# Reading a minibinder interface on HypA

The starting design is a 64-residue, three-helix minibinder that rests its first and third helices on a mostly helical face of the hydrogenase maturation factor HypA, from Chloroflexota. All structures and binding outcomes here are computed predictions, not measurements.

Target sequence: MHELAITRNILDIALNEAEKHGAKRITAIHLKVGALTSVVPECVEFYLEVLAKGTIAEGVRLETTIVPLTAHCHKCDLTFPVEDNCFLCPRCGGAASVVSGRELYIESLEVE

Starting binder sequence: NPRIQDMLTAFFLLVQKNGTQAAYEKYQRIMDKYRDEIEEYMSSDASAKELISFARKIVKEFLQ

Folding the sequences together gives this model.
């Protein structure tokens, strides 16, 4: 996963949203990151630090929430957390479908 | 290691934002100073934490 490209996009969205609302500064970005994205939040934080210089997001805090990898077994009607990349249903051993863990979005912004 | 390449790209974007000849000369001095470390990171599987620590160091040195 290329955290630089992701961070450039996140920053562009945040700046556009802040402009729409007439904000003077972005003080925090609250980010939802799915476990399947393989995005390292510390990398995103570094890129924000560098890319935000000279913008209203300079000095922004990054608050990250990891969305766990979960799957659903249709046979058992069971949603379960996936561990060690095992997508087999813990009840029947059948293959399950991913329900969560692919998310990557701005949950909210704190502005001034 | 693709992360080190991206981090060096981000560093260069910061230098480019300044755009002065002095900034490019300082950038070159930093790249020359850390040439061996950069080469080692390029061919290693260093952790993200390790690479961030290095990248922050060179960015800080540039901004001083």
């Amino acid at each position: 996963m290329h955290e630089l490209a992701i961070t450039r996009n996140i920053l562009d969205i945040a700046l556009n949203e802040a402009e729409k609302h007439g904000a003077k500064r972005i003080t925090a970005i609250h980010l939802k990151v799915g476990a399947l994205t393989s995005v390292v939040p510390e990398c995103v934080e570094f890129y924000l630090e560098v890319l935000a210089k000279g913008t209203i997001a300079e000095g922004v805090r990054l608050e990250t929430t990891i969305v766990p990898l979960t799957a659903h077994c249709h046979k058992c009607d069971l949603t379960f957390p996936v561990e060690d990349n095992c997508f087999l249903c813990p009840r029947c051993g059948g293959a399950a479908s991913v329900v969560s863990g692919r998310e990557l979005y701005i949950e909210s912004l704190e502005v001034e | 290691n693709p992360r080190i390449q991206d981090m060096l790209t981000a560093f260069f974007l910061l230098v480019q934002k300044n755009g002065t000849q002095a900034a490019y000369e300082k950038y070159q001095r930093i790249m020359d100073k850390y040439r061996d470390e950069i080469e080692e990171y390029m061919s290693s599987d260093a952790s993200a934490k390790e690479l961030i620590s290095f990248a922050r160091k060179i960015v800080k040195e540039f901004l001083q």

On binder helix 1, Arg3 forms a salt bridge with target Glu3 and lies against target Cys43. Binder Asp6 and Thr9 meet target Leu4, Met7 covers target Phe46 and Tyr47, and Ala10 also touches that tyrosine. Farther along, binder Leu14 leans on target Lys53, and Lys17 hydrogen-bonds to the backbone of target Leu51 and Lys53.

On binder helix 3, Ile52 sits against target Glu42 and Cys43. Binder Ala55, Arg56 and Val59 gather around target Phe46, with Arg56 also pairing with target Glu49. Binder Leu63 rests on target Lys53.

Each candidate carries replacements in the binder and is compared with the working design, meaning the best so far.

## Glutamate in place of Gln16

The binder receives glutamate in place of Gln16, and predicted binding is impaired. Neither side chain at this helix 1 position keeps a steady contact with HypA, so the contacts do not explain the loss. The added negative charge may be unwelcome near an acidic target surface, but that is conjecture.

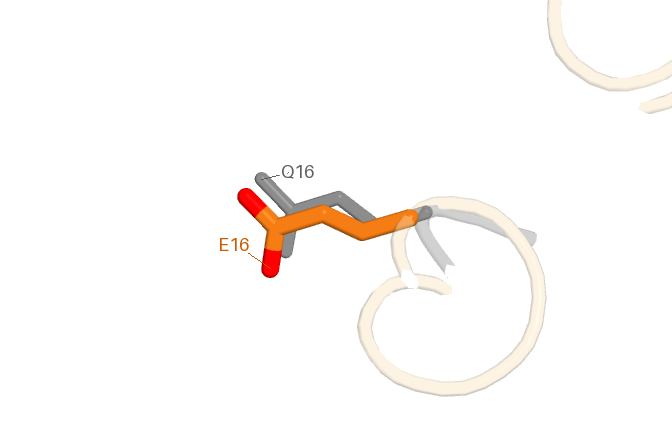
Glutamate in place of binder Gln16, with no target residue near enough to draw; close-ups show the old side chain in gray, the new in orange and target residues in blue. Dashes in these pictures mark polar contacts in a single prediction; the description keeps to bonds found in a majority of the models.

## Glutamine in place of Arg3, lysine in place of Arg56

Relative to the working design, glutamine in place of Arg3 with lysine in place of Arg56 makes a poorer predicted binder. Neutral Gln3 only grazes target Glu3, Cys43 and Tyr47. Lys56 stays against target Phe46 but, despite its positive charge, no longer pairs with target Glu49. The lost salt bridges are a likely cause, though their shares cannot be separated.

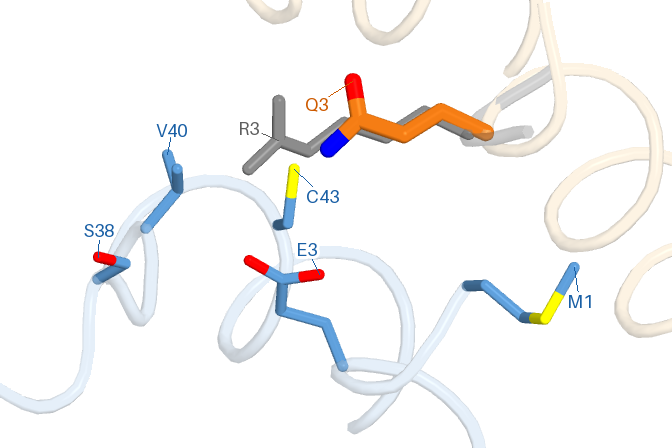
Glutamine in place of binder Arg3, with target Met1, Glu3, Ser38, Val40 and Cys43.

## Proline in place of Ala55, histidine in place of Arg56

Proline in place of Ala55, together with histidine in place of Arg56, yields a far looser binder in the model. Both original residues touch target Phe46, but the candidate has no reliable placement from which to read new contacts. Proline lacks the backbone NH needed in mid-helix, and histidine is shorter than arginine and usually neutral. Either could be responsible.

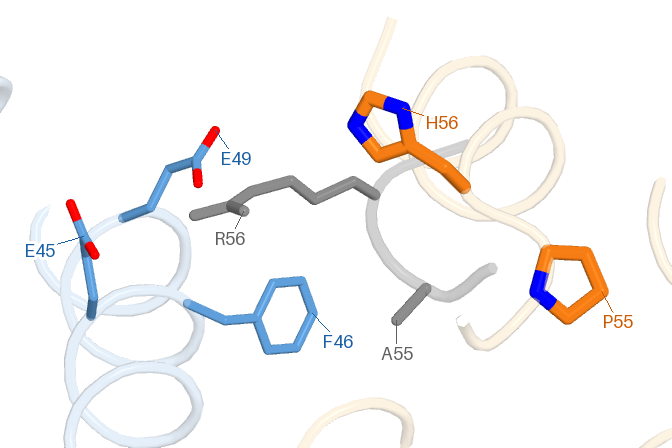
Proline in place of binder Ala55 and histidine in place of Arg56, laid onto the earlier pose beside target Glu45, Phe46 and Glu49.

## Arginine in place of Ala55

With the working design as the baseline, arginine in place of Ala55 sharply lowers predicted affinity. Alanine's methyl group sits against target Phe46, whereas the arginine candidate cannot be docked with confidence. This replacement comes alone, and it suggests that the space beside the ring does not suit a long, charged side chain.

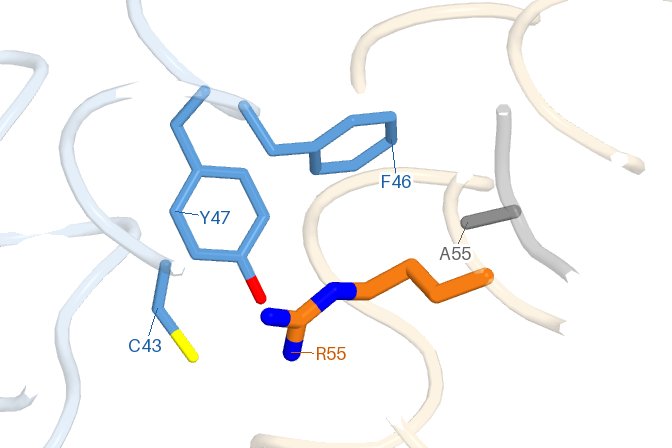
Arginine in place of binder Ala55, laid onto the earlier pose beside target Cys43, Phe46 and Tyr47.

## Valine in place of Arg3, proline in place of Lys17

Valine in place of Arg3 and proline in place of Lys17 are expected to weaken the complex greatly. The resulting arrangement is uncertain, so we can reason only from chemistry. Valine cannot form a salt bridge with target Glu3, and proline has no amino group to offer the backbone of target Leu51 and Lys53. Polar anchors at both ends of helix 1 are removed at once.

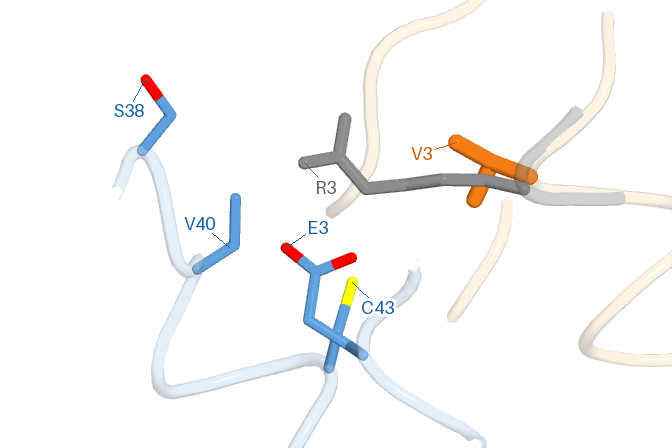
Valine in place of binder Arg3, with target Glu3, Ser38, Val40 and Cys43.

## Serine in place of Thr20, valine in place of Ile52

For serine in place of Thr20 with valine in place of Ile52, the computed verdict is no appreciable change. Binder position 20 lies in a loop and makes no lasting target contact with either residue. Val52 keeps isoleucine's contacts with target Glu42 and Cys43 and also meets target Phe46. A slightly smaller branched hydrocarbon apparently does the same job. The starting design remains the working design.

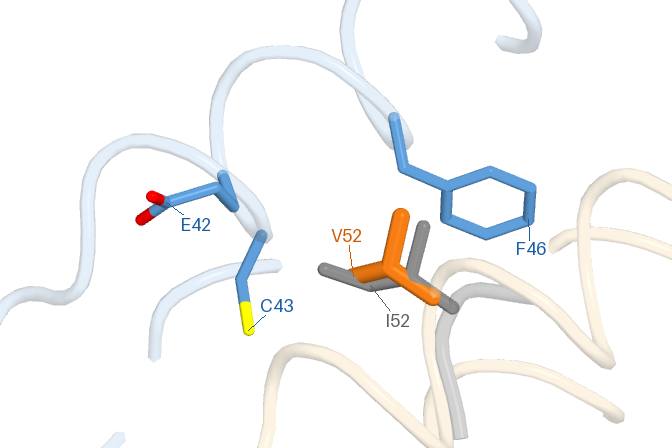
Valine in place of binder Ile52, with target Glu42, Cys43 and Phe46.

## Isoleucine in place of Lys17, leucine in place of Arg56

The binder receives isoleucine in place of Lys17 and leucine in place of Arg56, and predicted binding is severely impaired. Ile17 loses the hydrogen bonds to the target backbone and finds no stable contact instead. Leu56 still touches target Phe46 but cannot pair with target Glu49. Hydrophobic contact seems a poor substitute for these polar links, though we cannot say which loss matters more.

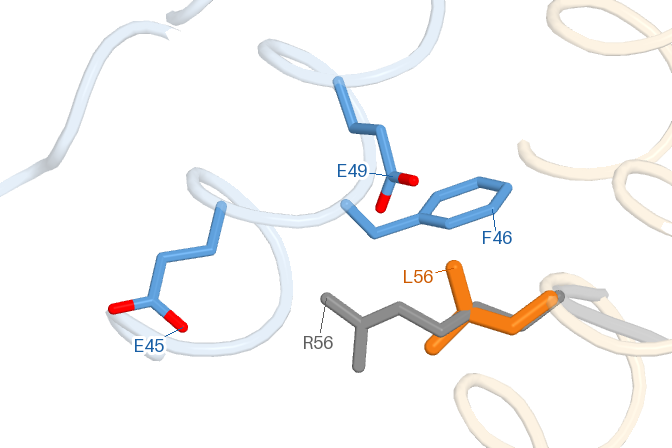
Leucine in place of binder Arg56, with target Glu45, Phe46 and Glu49.

## Leucine in place of Ala55, phenylalanine in place of Leu63

Leucine in place of Ala55 with phenylalanine in place of Leu63 makes a poorer predicted binder than the working design. The larger residues keep their respective partners, target Phe46 and Lys53. Elsewhere, however, binder Val59 loses touch with target Phe46, and binder Lys17 loses its hydrogen bond to target Leu51. Added bulk at one or both sites may be nudging the helices out of position.

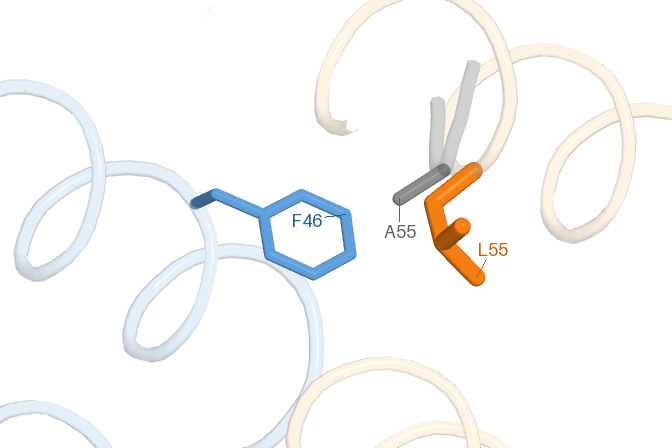
Leucine in place of binder Ala55, with target Phe46.

## Alanine in place of Arg3, tyrosine in place of Arg56

Alanine in place of Arg3 plus tyrosine in place of Arg56 yields a much looser modelled complex. Ala3 gives up target Glu3 and Cys43 and merely brushes target Tyr47. Tyr56 lies against target Phe46 but carries no charge for target Glu49. Again, losing the salt bridges at both positions accompanies a decline, and an aromatic ring does not appear to compensate.

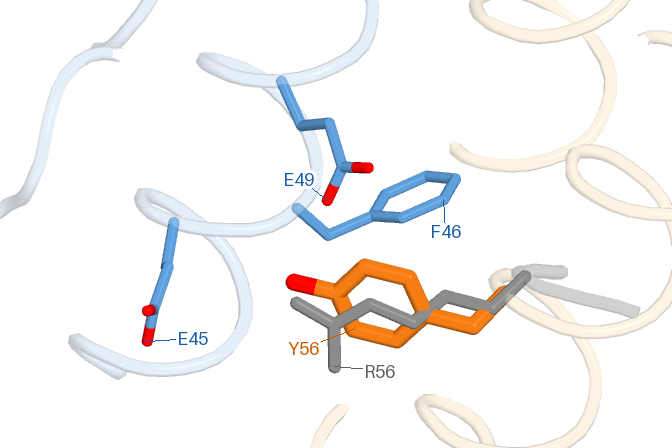
Tyrosine in place of binder Arg56, with target Glu45, Phe46 and Glu49.

## Tyrosine in place of Ile52

Against the same baseline, tyrosine in place of Ile52 greatly lowers predicted affinity. Isoleucine fits against target Glu42 and Cys43, but with tyrosine the model finds no trustworthy binding arrangement. Since valine is tolerated here, the likely problem is size and shape: a large, rigid ring may not fit between the helices.

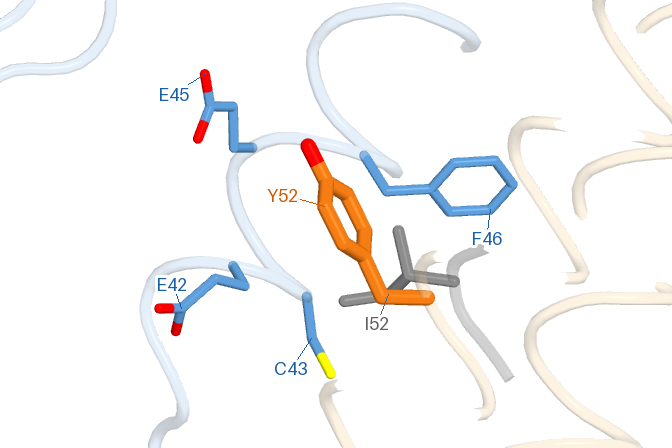
Tyrosine in place of binder Ile52, with target Glu42, Cys43, Glu45 and Phe46.

## Methionine in place of Pro2, proline in place of Ala48

Methionine in place of Pro2 and proline in place of Ala48 are expected to strengthen the complex. Binder position 2 has no steady target contact before or after, and Pro48, like alanine, only skims target Val40 and Cys43. The contacts therefore leave the gain unexplained. Proline is often comfortable near the start of a helix and might steady helix 3, but neither replacement is tested alone. Both are carried into the new working design.

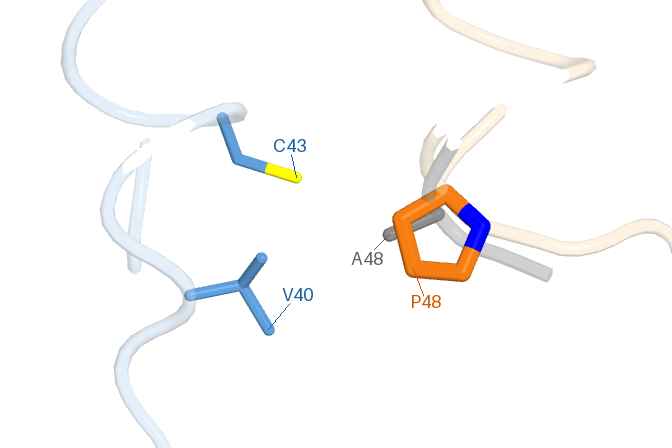
Proline in place of binder Ala48, with target Val40 and Cys43.

## Leucine in place of Arg3

For leucine in place of Arg3, the computed verdict is strongly detrimental. In the working design, the arginine forms a salt bridge with target Glu3, and leucine trades this for nonpolar contact with target Cys43. This candidate isolates position 3. It supports the inference that the charge pair matters, as does the decline of the earlier candidates with glutamine, valine or alanine here.

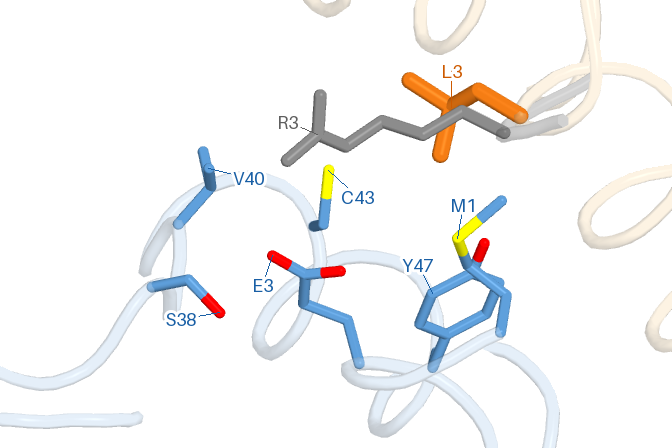
Leucine in place of binder Arg3, with target Met1, Glu3, Ser38, Val40, Cys43 and Tyr47.

## Alanine in place of Leu13

The binder receives alanine in place of Leu13, and predicted binding is enhanced. At this edge of helix 1, leucine makes only glancing contact with target Arg8 and Leu51, and alanine retains just a light touch on Arg8. No new contact at this position explains the gain. Trimming a poorly engaged side chain may let the helix settle better. Ala13 joins the working design.

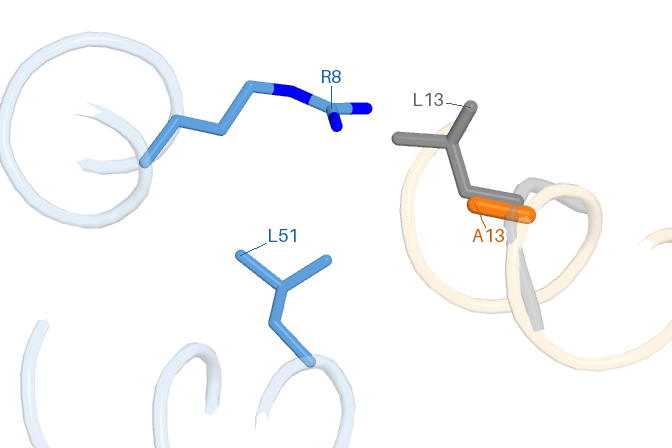
Alanine in place of binder Leu13, with target Arg8 and Leu51.

## Leucine in place of Met42

Relative to the working design, leucine in place of Met42 makes an about equivalent predicted binder. This position is on binder helix 2, and neither residue engages HypA steadily. A neutral result is reasonable for an exchange of similar hydrophobic side chains away from the interface. Met42 stays.

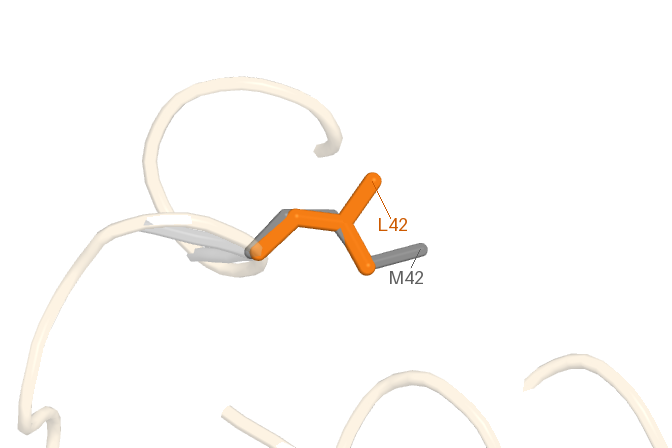
Leucine in place of binder Met42, with no target residue near enough to draw.

## Serine in place of Ala55, histidine in place of Leu63

Serine in place of Ala55 with histidine in place of Leu63 yields a looser predicted binder. Ser55 still meets target Phe46, and His63 still meets target Lys53, so the contacts alone give no explanation. Both replacements put polar groups against an aromatic ring or the hydrocarbon stem of a lysine. Shedding their bound water may cost more than these contacts return.

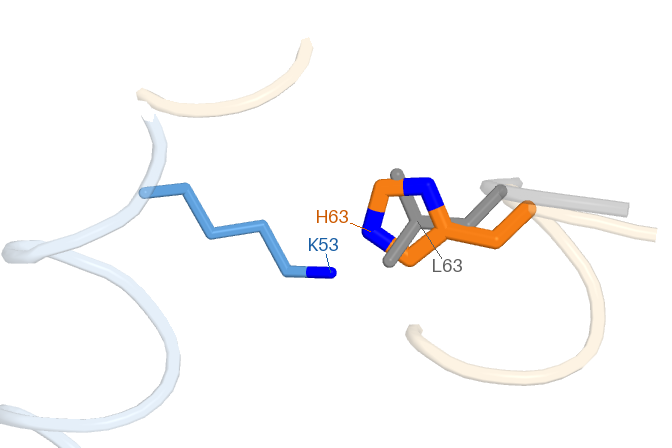
Histidine in place of binder Leu63, with target Lys53.

## Lysine in place of Val59

With the working design as the baseline, lysine in place of Val59 steeply lowers predicted affinity. Valine sits against target Phe46 and Val50. Lysine keeps Val50 and gains a salt bridge with target Glu49, but it leaves Phe46, and binder Leu63 loses contact with target Lys53. The new charge pair apparently cannot repay the disrupted nonpolar packing.

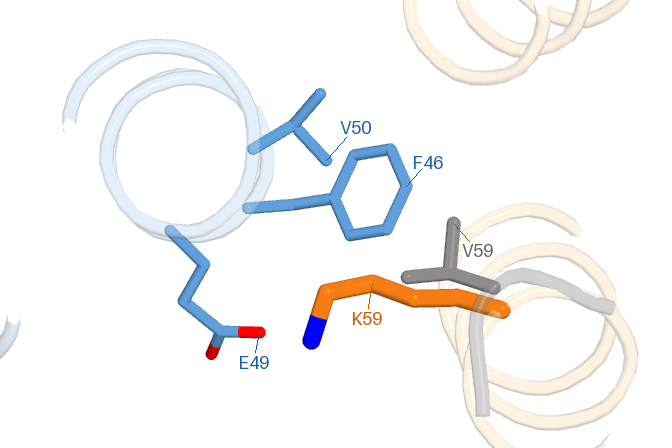
Lysine in place of binder Val59, with target Phe46, Glu49 and Val50.

## The final design

The best design overall has methionine in place of Pro2, alanine in place of Leu13 and proline in place of Ala48. It is predicted to bind better than the starting design, and its interface is modelled with confidence.

Final binder sequence: NMRIQDMLTAFFALVQKNGTQAAYEKYQRIMDKYRDEIEEYMSSDASPKELISFARKIVKEFLQ

Most starting contacts persist, although binder Arg3 no longer lies against target Cys43. Binder Pro48 now rests on target Val40, Ile52 also reaches target Phe46, and Leu14 and Val59 both meet target Val50.

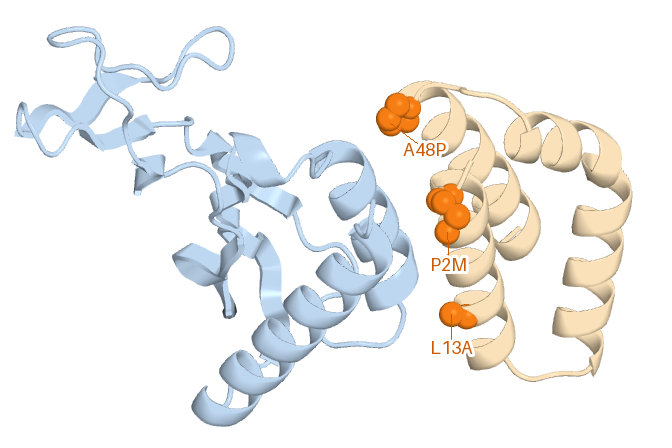
The final complex, with the target in pale blue, the binder in pale orange and the side chains that differ from the start as orange spheres.

## What HypA wants from a binder

The predictions favor compact, nonpolar side chains around target Phe46: alanine at binder position 55, valine at 59, and isoleucine or valine at 52. Binder Met7, Ala10 and Leu14 extend this surface over target Tyr47, Val50 and Lys53, while Asp6 and Thr9 cover target Leu4, though none of these is varied.

Around that core, the predictions favor arginine at binder position 3 for target Glu3. They also support keeping binder Arg56 for target Glu49, Lys17 for the backbone of target Leu51 and Lys53, and Leu63 against target Lys53, although these are replaced only in combinations. At the margins, they favor alanine at position 13 and the pairing of Met2 with Pro48.

The predictions argue against a large ring at binder position 52, long charged side chains at 55 or 59, and glutamate at 16. They also disfavor candidates with proline at 17 or 55, and those that trade the polar anchors for hydrophobic residues.